Scientist: The target is a thioesterase from Bacillaceae: MHKKHQIEVYVRFSETDAVGHVNNTSYFLYFEEARTKLFYEILPNRNKQSSMILASIHCDYVAPAFAGEELVVTTEVSNIGRKSFELQHLLTKKMDGKLVAKASCVTVCYNFIDDHSILIPEHLRDNLKKYQPLALLSKTEEGVHDF

The starting minibinder is: NRLFDFEAILRRALRRVEPSADRFLDETADSDEENTLEVEAVIDVGPYRFVLTFLVRKTGPRFSVSVRNRIYRN

The two are predicted to dock like this:
């Protein structure tokens, strides 16, 4: 059984270029907002000894979005490693579900006090599994990034 | 955990290479040939050094950005 995490984003004119297209870089901000809200739900007692670092993100820009549109960011877990996990983000138009952009990112569990990566805490691992589609459960190993 | 404004960092890193290089991020490609830029940015925060490697790819209407974040302690 898996969930999809969703947030709604409203495109403001100030986030668009002179032609009215959303600046490509605003998509990073939309994905960041989605991750922040997700992490608040699945890791509410975060501290410096048990935290996370965004190790990488890859974003594909598929179609334009425009001022005045409402967008949805859908987030799923694509891989759960030993110390890291991968998220997939889809940015779609609320009105018709058309794909605007997609991203994948790797997040590493990290101890900022002792300066090293740590194993995913079991509570966090259990919560991450709730957002992992069944088709992706066969990928259980990789994604360890040492810092 | 919001450590970085990746767009601002990428644009600044590109402008250090050439003053107008960040326009690559805004312009549509005129051909189907692949255009790739790789640039590195270094951000120091307290005792930590973060090295961000950006790979920007454009192929016709396709556009993608990859960022790798490596952390070192001084």
């Amino acid at each position: 059984m898996h969930k999809k995490h969703q947030i709604e984003v409203y495109v403001r004119f100030s986030e668009t270029d002179a032609v009215g297209h959303v600046n490509n870089t605003s998509y990073f901000l939309y994905f960041e907002e989605a991750r922040t809200k997700l992490f608040y739900e699945i890791l509410p007692n975060r501290n410096k000894q048990s935290s996370m670092i965004l190790a990488s993100i890859h974003c594909d820009y598929v179609a334009p979005a425009f001022a005045g549109e409402e967008l949805v960011v859908t987030t799923e877990v694509s891989n759960i490693g030993r110390k890291s996990f991968e998220l997939q983000h889809l940015l779609t138009k609320k009105m018709d579900g058309k794909l605007v952009a997609k991203a994948s990112c790797v997040t590493v569990c990290y101890n900022f006090i002792d300066d090293h990566s740590i194993l995913i805490p079991e509570h966090l691992r259990d919560n991450l599994k709730k957002y992992q589609p069944l088709a992706l459960l066969s990928k259980t190993e990789e994604g360890v990034h040492d810092f | 955990n919001r450590l970085f404004d990746f767009e601002a960092i990428l644009r600044r890193a590109l402008r250090r290479v050439e003053p107008s290089a960040d326009r690559f991020l805004d312009e549509t490609a005129d051909s189907d040939e692949e255009n790739t830029l790789e640039v590195e940015a270094v951000i120091d925060v307290g005792p930590y050094r973060f090295v961000l490697t950006f790979l920007v790819r454009k192929t016709g209407p396709r556009f993608s950005v990859s960022v790798r974040n490596r952390i070192y302690r001084n």

All structures and binding outcomes here are computed predictions, not measurements.

What does V67L do to the binder?

Colleague: Predicted binding is unchanged. In strand 3, either residue makes a backbone hydrogen bond with target I57 and rests against it, so the extra carbon seems to add little. Valine stays.

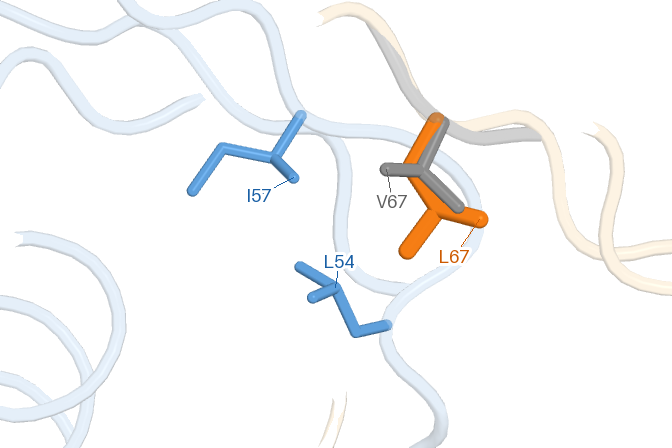
V67L is shown near target L54 and I57, with the old side chain gray, the new one orange and target residues blue. These views use one predicted model apiece and draw its polar contacts as dashes; some don't hold up in repeat predictions, and the text doesn't count them.

Scientist: And R2N, in the opening loop?

Colleague: It performs about the same in silico. Arginine only grazes target E32, while asparagine lies more fully against it without evident benefit. We keep arginine.

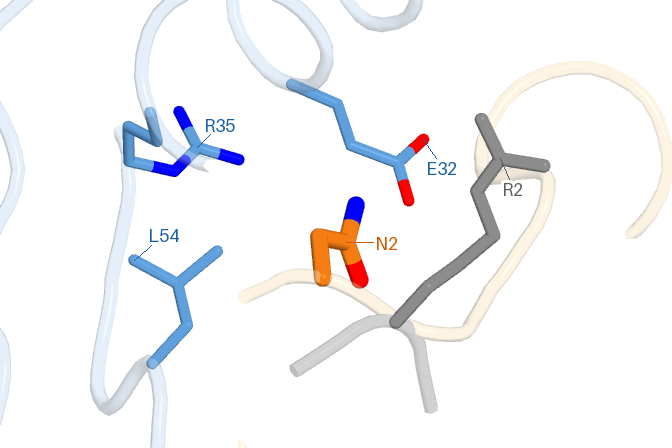
R2N is shown with target E32, R35 and L54.

Scientist: What about S64I+N69D, both in strand 3?

Colleague: The pair is predicted to diminish binding sharply and is dropped. Binder S64 lies against target D60, and binder N69 hydrogen-bonds to the backbone of target L54 and A55. The variant cannot be placed reliably on the target. Aspartate may fit poorly because it lacks asparagine's side-chain hydrogen-bond donor, but either substitution could be responsible.

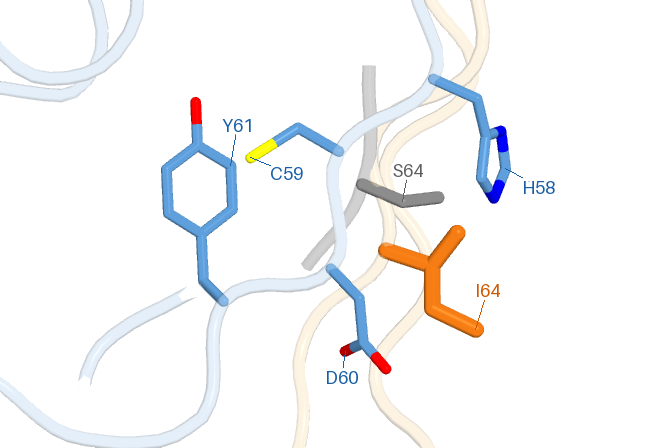
S64I is shown with target H58, C59, D60 and Y61.

Scientist: How does S66L fare on that strand?

Colleague: It ties in silico, so serine stays. A hydrogen bond to target H58 gives way to nonpolar contact with the same histidine, apparently an even trade.

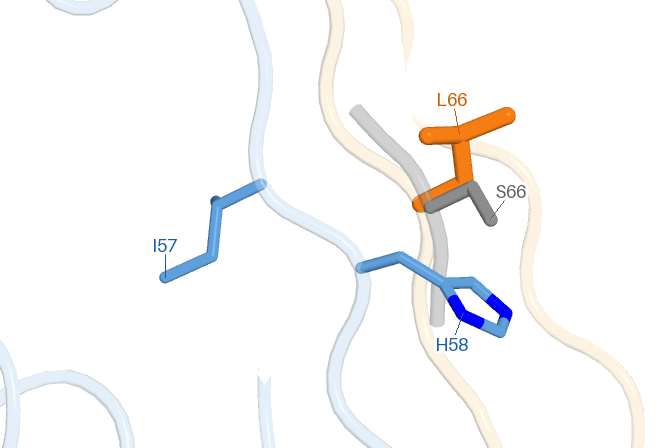
S66L is shown beside target I57 and H58.

Scientist: What happens with F4I, in the opening loop?

Colleague: It is predicted to boost binding greatly and becomes the working design. Phenylalanine has no consistent partner, whereas isoleucine meets the ring of target F112. The whole binder shifts: its L3 reaches target R46 and N47, while its E7 leaves target T25 and approaches the like-charged target E32. The gain may owe as much to this repositioning as to the new hydrophobic contact.

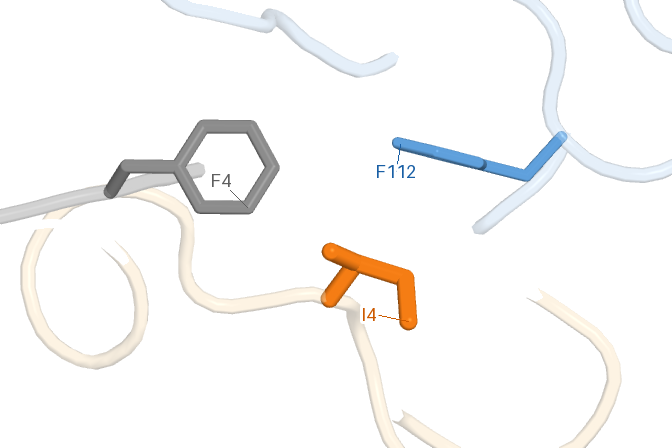
F4I is shown near target F112, with the old binder laid onto the new pose.

Scientist: And L25Y, in helix 1?

Colleague: Modelled binding holds steady. Both side chains lean on target N24, and tyrosine's ring and hydroxyl find no further partner. Leucine remains.

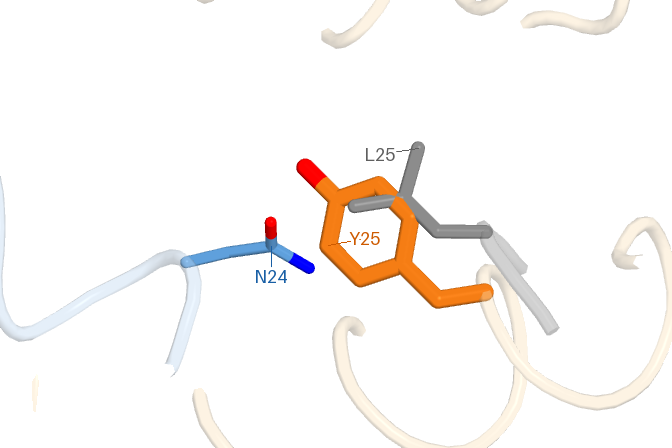
L25Y is shown beside target N24.

Scientist: What does R2K do?

Colleague: It matches the working design in silico and is set aside. Either positive side chain merely brushes target K48, suggesting that this loop position contributes little.

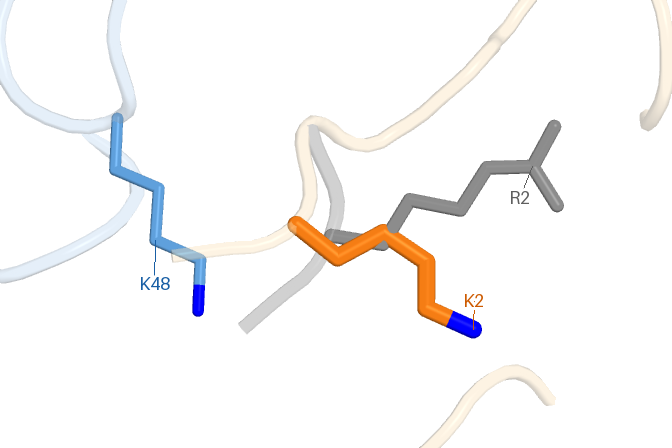
R2K is shown near target K48.

Scientist: How about E18Q, in the helix?

Colleague: No real change in binding is predicted. Glutamine preserves glutamate's hydrogen bond and close contact with target T25, so the charge appears dispensable. We keep glutamate.

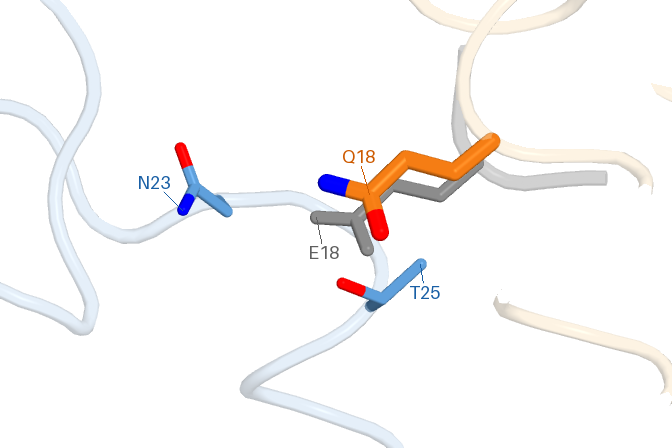
E18Q is shown with target N23 and T25.

Scientist: What comes of S64W+V67L?

Colleague: This step underperforms severely in silico and is discarded. In the working design, S64 touches target D60 and V67 touches target F28 and I57, but the variant yields no trustworthy complex to compare. Since V67L alone is neutral in the starting design, suspicion falls on tryptophan crowding the paired strands, though that substitution is never tested alone.

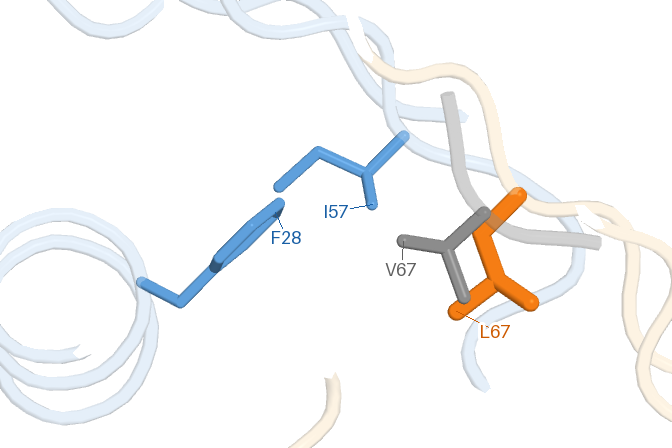
V67L is shown with target F28 and I57.

Scientist: And I71L, farther along strand 3?

Colleague: It outperforms the working design in silico and is carried forward. Isoleucine contacts target I53, while leucine instead meets target Y110 and F147. Binder Y48 also settles against target D115. Moving the side chain's branch outward probably helps it reach those aromatic rings.

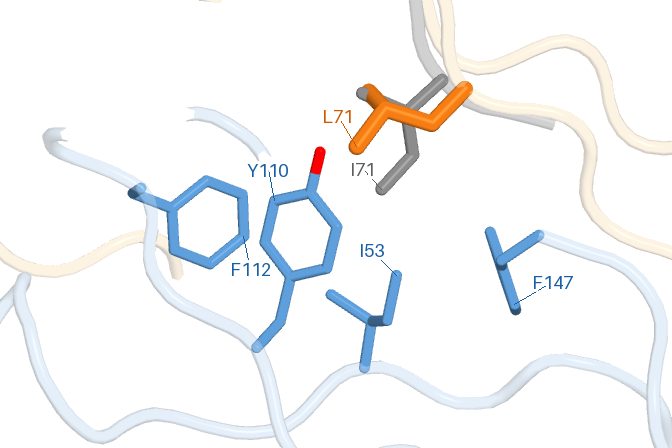
I71L is shown among target I53, Y110, F112 and F147.

Scientist: What about L3A+Y48F?

Colleague: Together they leave predicted binding level, and neither is kept. In the loop, alanine retains target R46 and N47 but loses target K48. In strand 2, phenylalanine still touches target F112 but, lacking the hydroxyl, gives up hydrogen bonds to that residue's backbone and to target D115. New contacts may compensate, from binder N1 to target Q49 and from binder F50 to target F112.

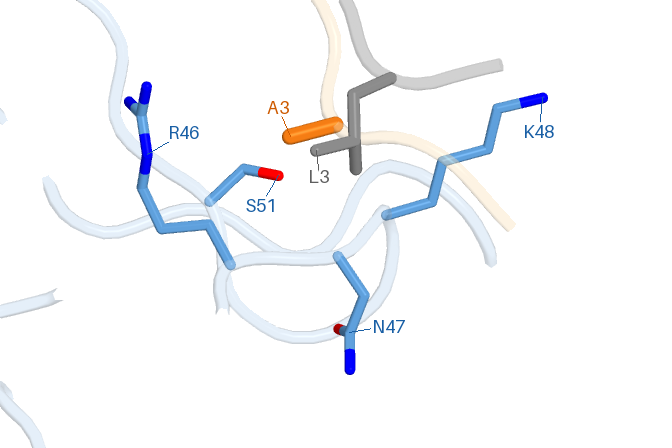
L3A is shown with target R46, N47, K48 and S51.

Scientist: How does V65K do, in strand 3?

Colleague: It is predicted to diminish binding, so valine stays. Valine nestles against target F28 and Y61. Lysine keeps the latter contact and the backbone bond to target C59, but trades target F28 for N24. Binder V67 also loses target F28, and binder L10 loses target I57. A long, charged side chain likely disrupts this hydrophobic cluster.

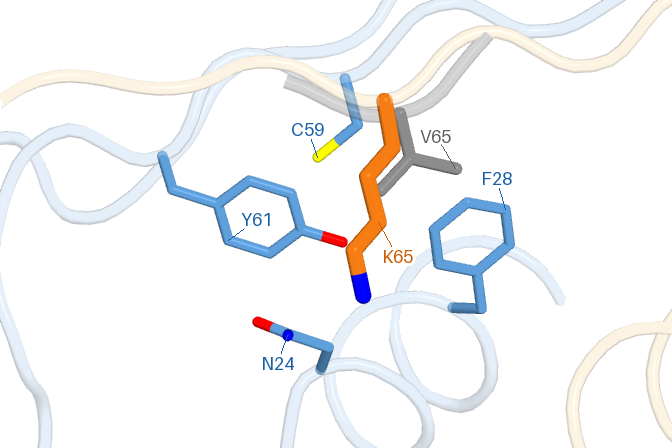
V65K is shown with target N24, F28, C59 and Y61.

Scientist: And A21I+V65I?

Colleague: A boost in binding is predicted, and both join the working design. Binder position 21, in the helix, has no lasting target contact before or after. Binder I65 keeps valine's contacts with target F28, Y61 and C59, and binder R62 now touches target V62. Isoleucine may fill the aromatic patch more completely, but neither substitution can be credited separately.

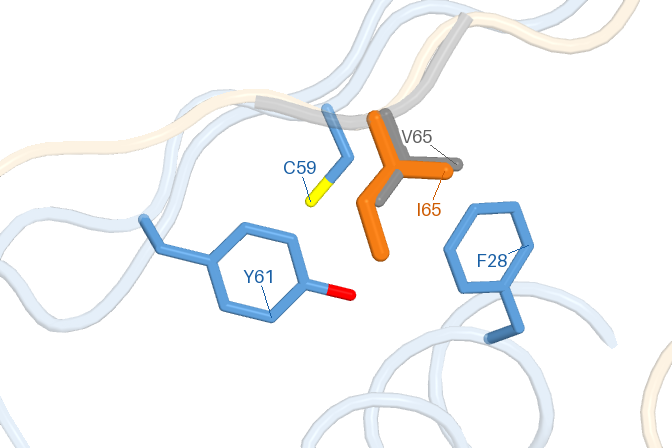
V65I is shown with target F28, C59 and Y61.

Scientist: What does S66L do in this setting?

Colleague: Again it makes no appreciable difference in silico. Leucine rests on target H58 in place of serine's hydrogen bond, and binder V67 loses its side-chain contact with target I57. Serine is retained.

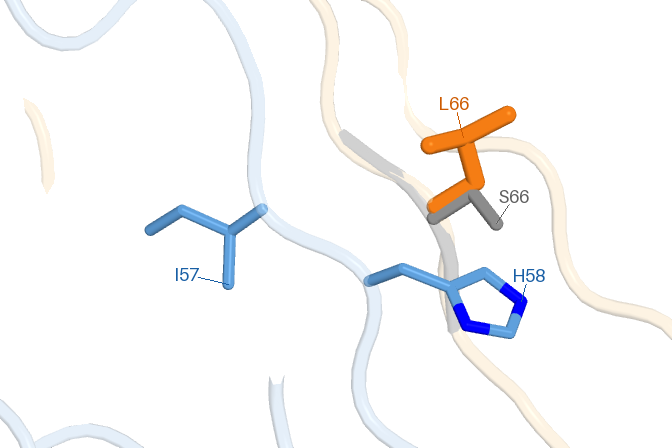
S66L is shown with target I57 and H58.

Scientist: What about I4F+F63L?

Colleague: Computed binding is about equal, so the pair is left out. The restored binder F4 contacts target K48 instead of F112. In strand 3, binder L63 keeps the backbone bond and contact with target Y61 but loses target N24. Given the large effect of F4I earlier, the contacts don't readily explain this tie. The value of isoleucine may depend on the surrounding sequence.

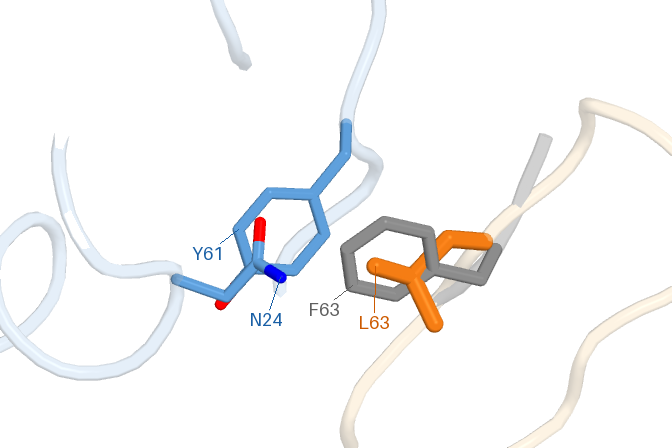
F63L is shown with target N24 and Y61.

Scientist: And L3E, in the loop?

Colleague: It comes out even in silico. Leucine lies along target R46, N47 and K48, whereas glutamate forms a salt bridge with target R46 and a hydrogen bond with target S51. These polar bonds seem to offset the lost surface contact. Leucine stays.

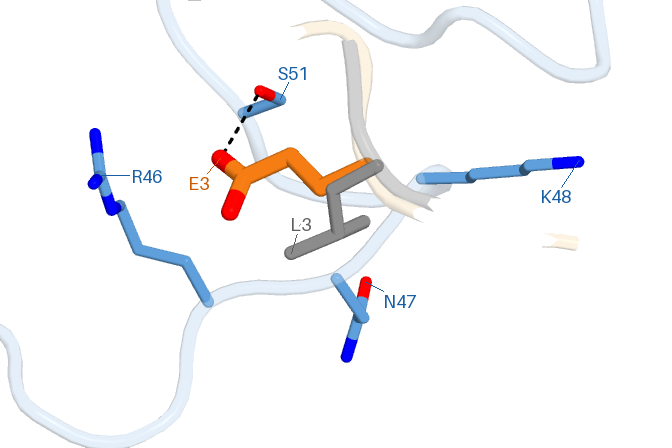
L3E is shown with target R46, N47, K48 and S51.

Scientist: How does V67I fare?

Colleague: Predicted binding hardly moves, and valine is kept. Isoleucine makes the same contacts with target F28 and I57, including the backbone bond to the latter, so this strand position appears to tolerate extra bulk without rewarding it.

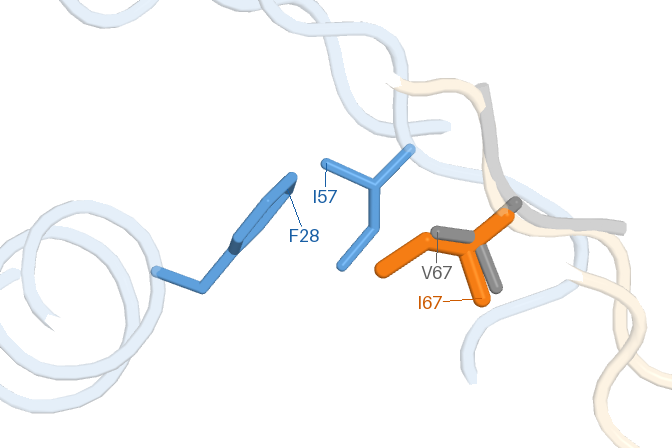
V67I is shown with target F28 and I57.

Scientist: Which design ranks highest overall?

Colleague: The one carrying F4I+A21I+V65I+I71L, which far outperforms the start in silico and has a confidently modelled interface: NRLIDFEAILRRALRRVEPSIDRFLDETADSDEENTLEVEAVIDVGPYRFVLTFLVRKTGPRFSISVRNRLYRN

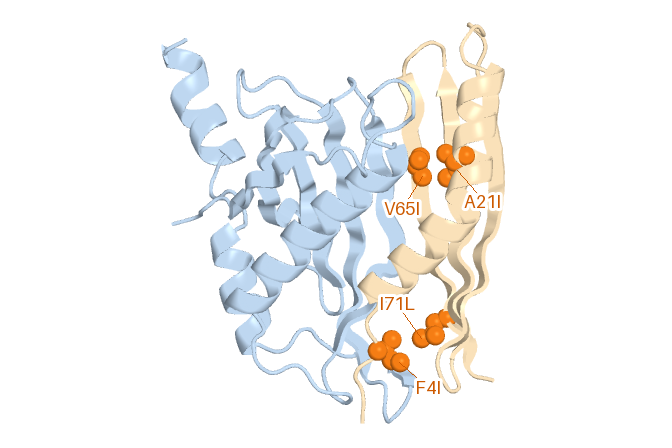
The final complex shows the target in pale blue and the binder in pale orange, with side chains that differ from the start as orange spheres.

Scientist: So what does this target want from a binder?

Colleague: The predictions favor a strand paired edge to edge with the target's, with binder positions 63, 65, 67 and 69 making backbone bonds to target Y61, C59, I57 and A55. They favor branched hydrophobic residues at binder 65 and 67 against target F28, and leucine at binder 71 toward target Y110. Isoleucine at binder 4 suits target F112, though its advantage may depend on context.

The binder's helix adds nonpolar contacts through L10 and L14, and its position 18 accepts either glutamate or glutamine as a hydrogen-bond partner for target T25. Modelled salt bridges join binder E7, R11 and R73 to target R35, E32 and D115, although no step tests them directly. Binder positions 2, 3, 25 and 66 tolerate the alternatives tried.

The predictions disfavor lysine at binder 65. They also favor keeping the small serine at binder 64 and the asparagine at 69, with the caution that the evidence for both comes only from paired substitutions.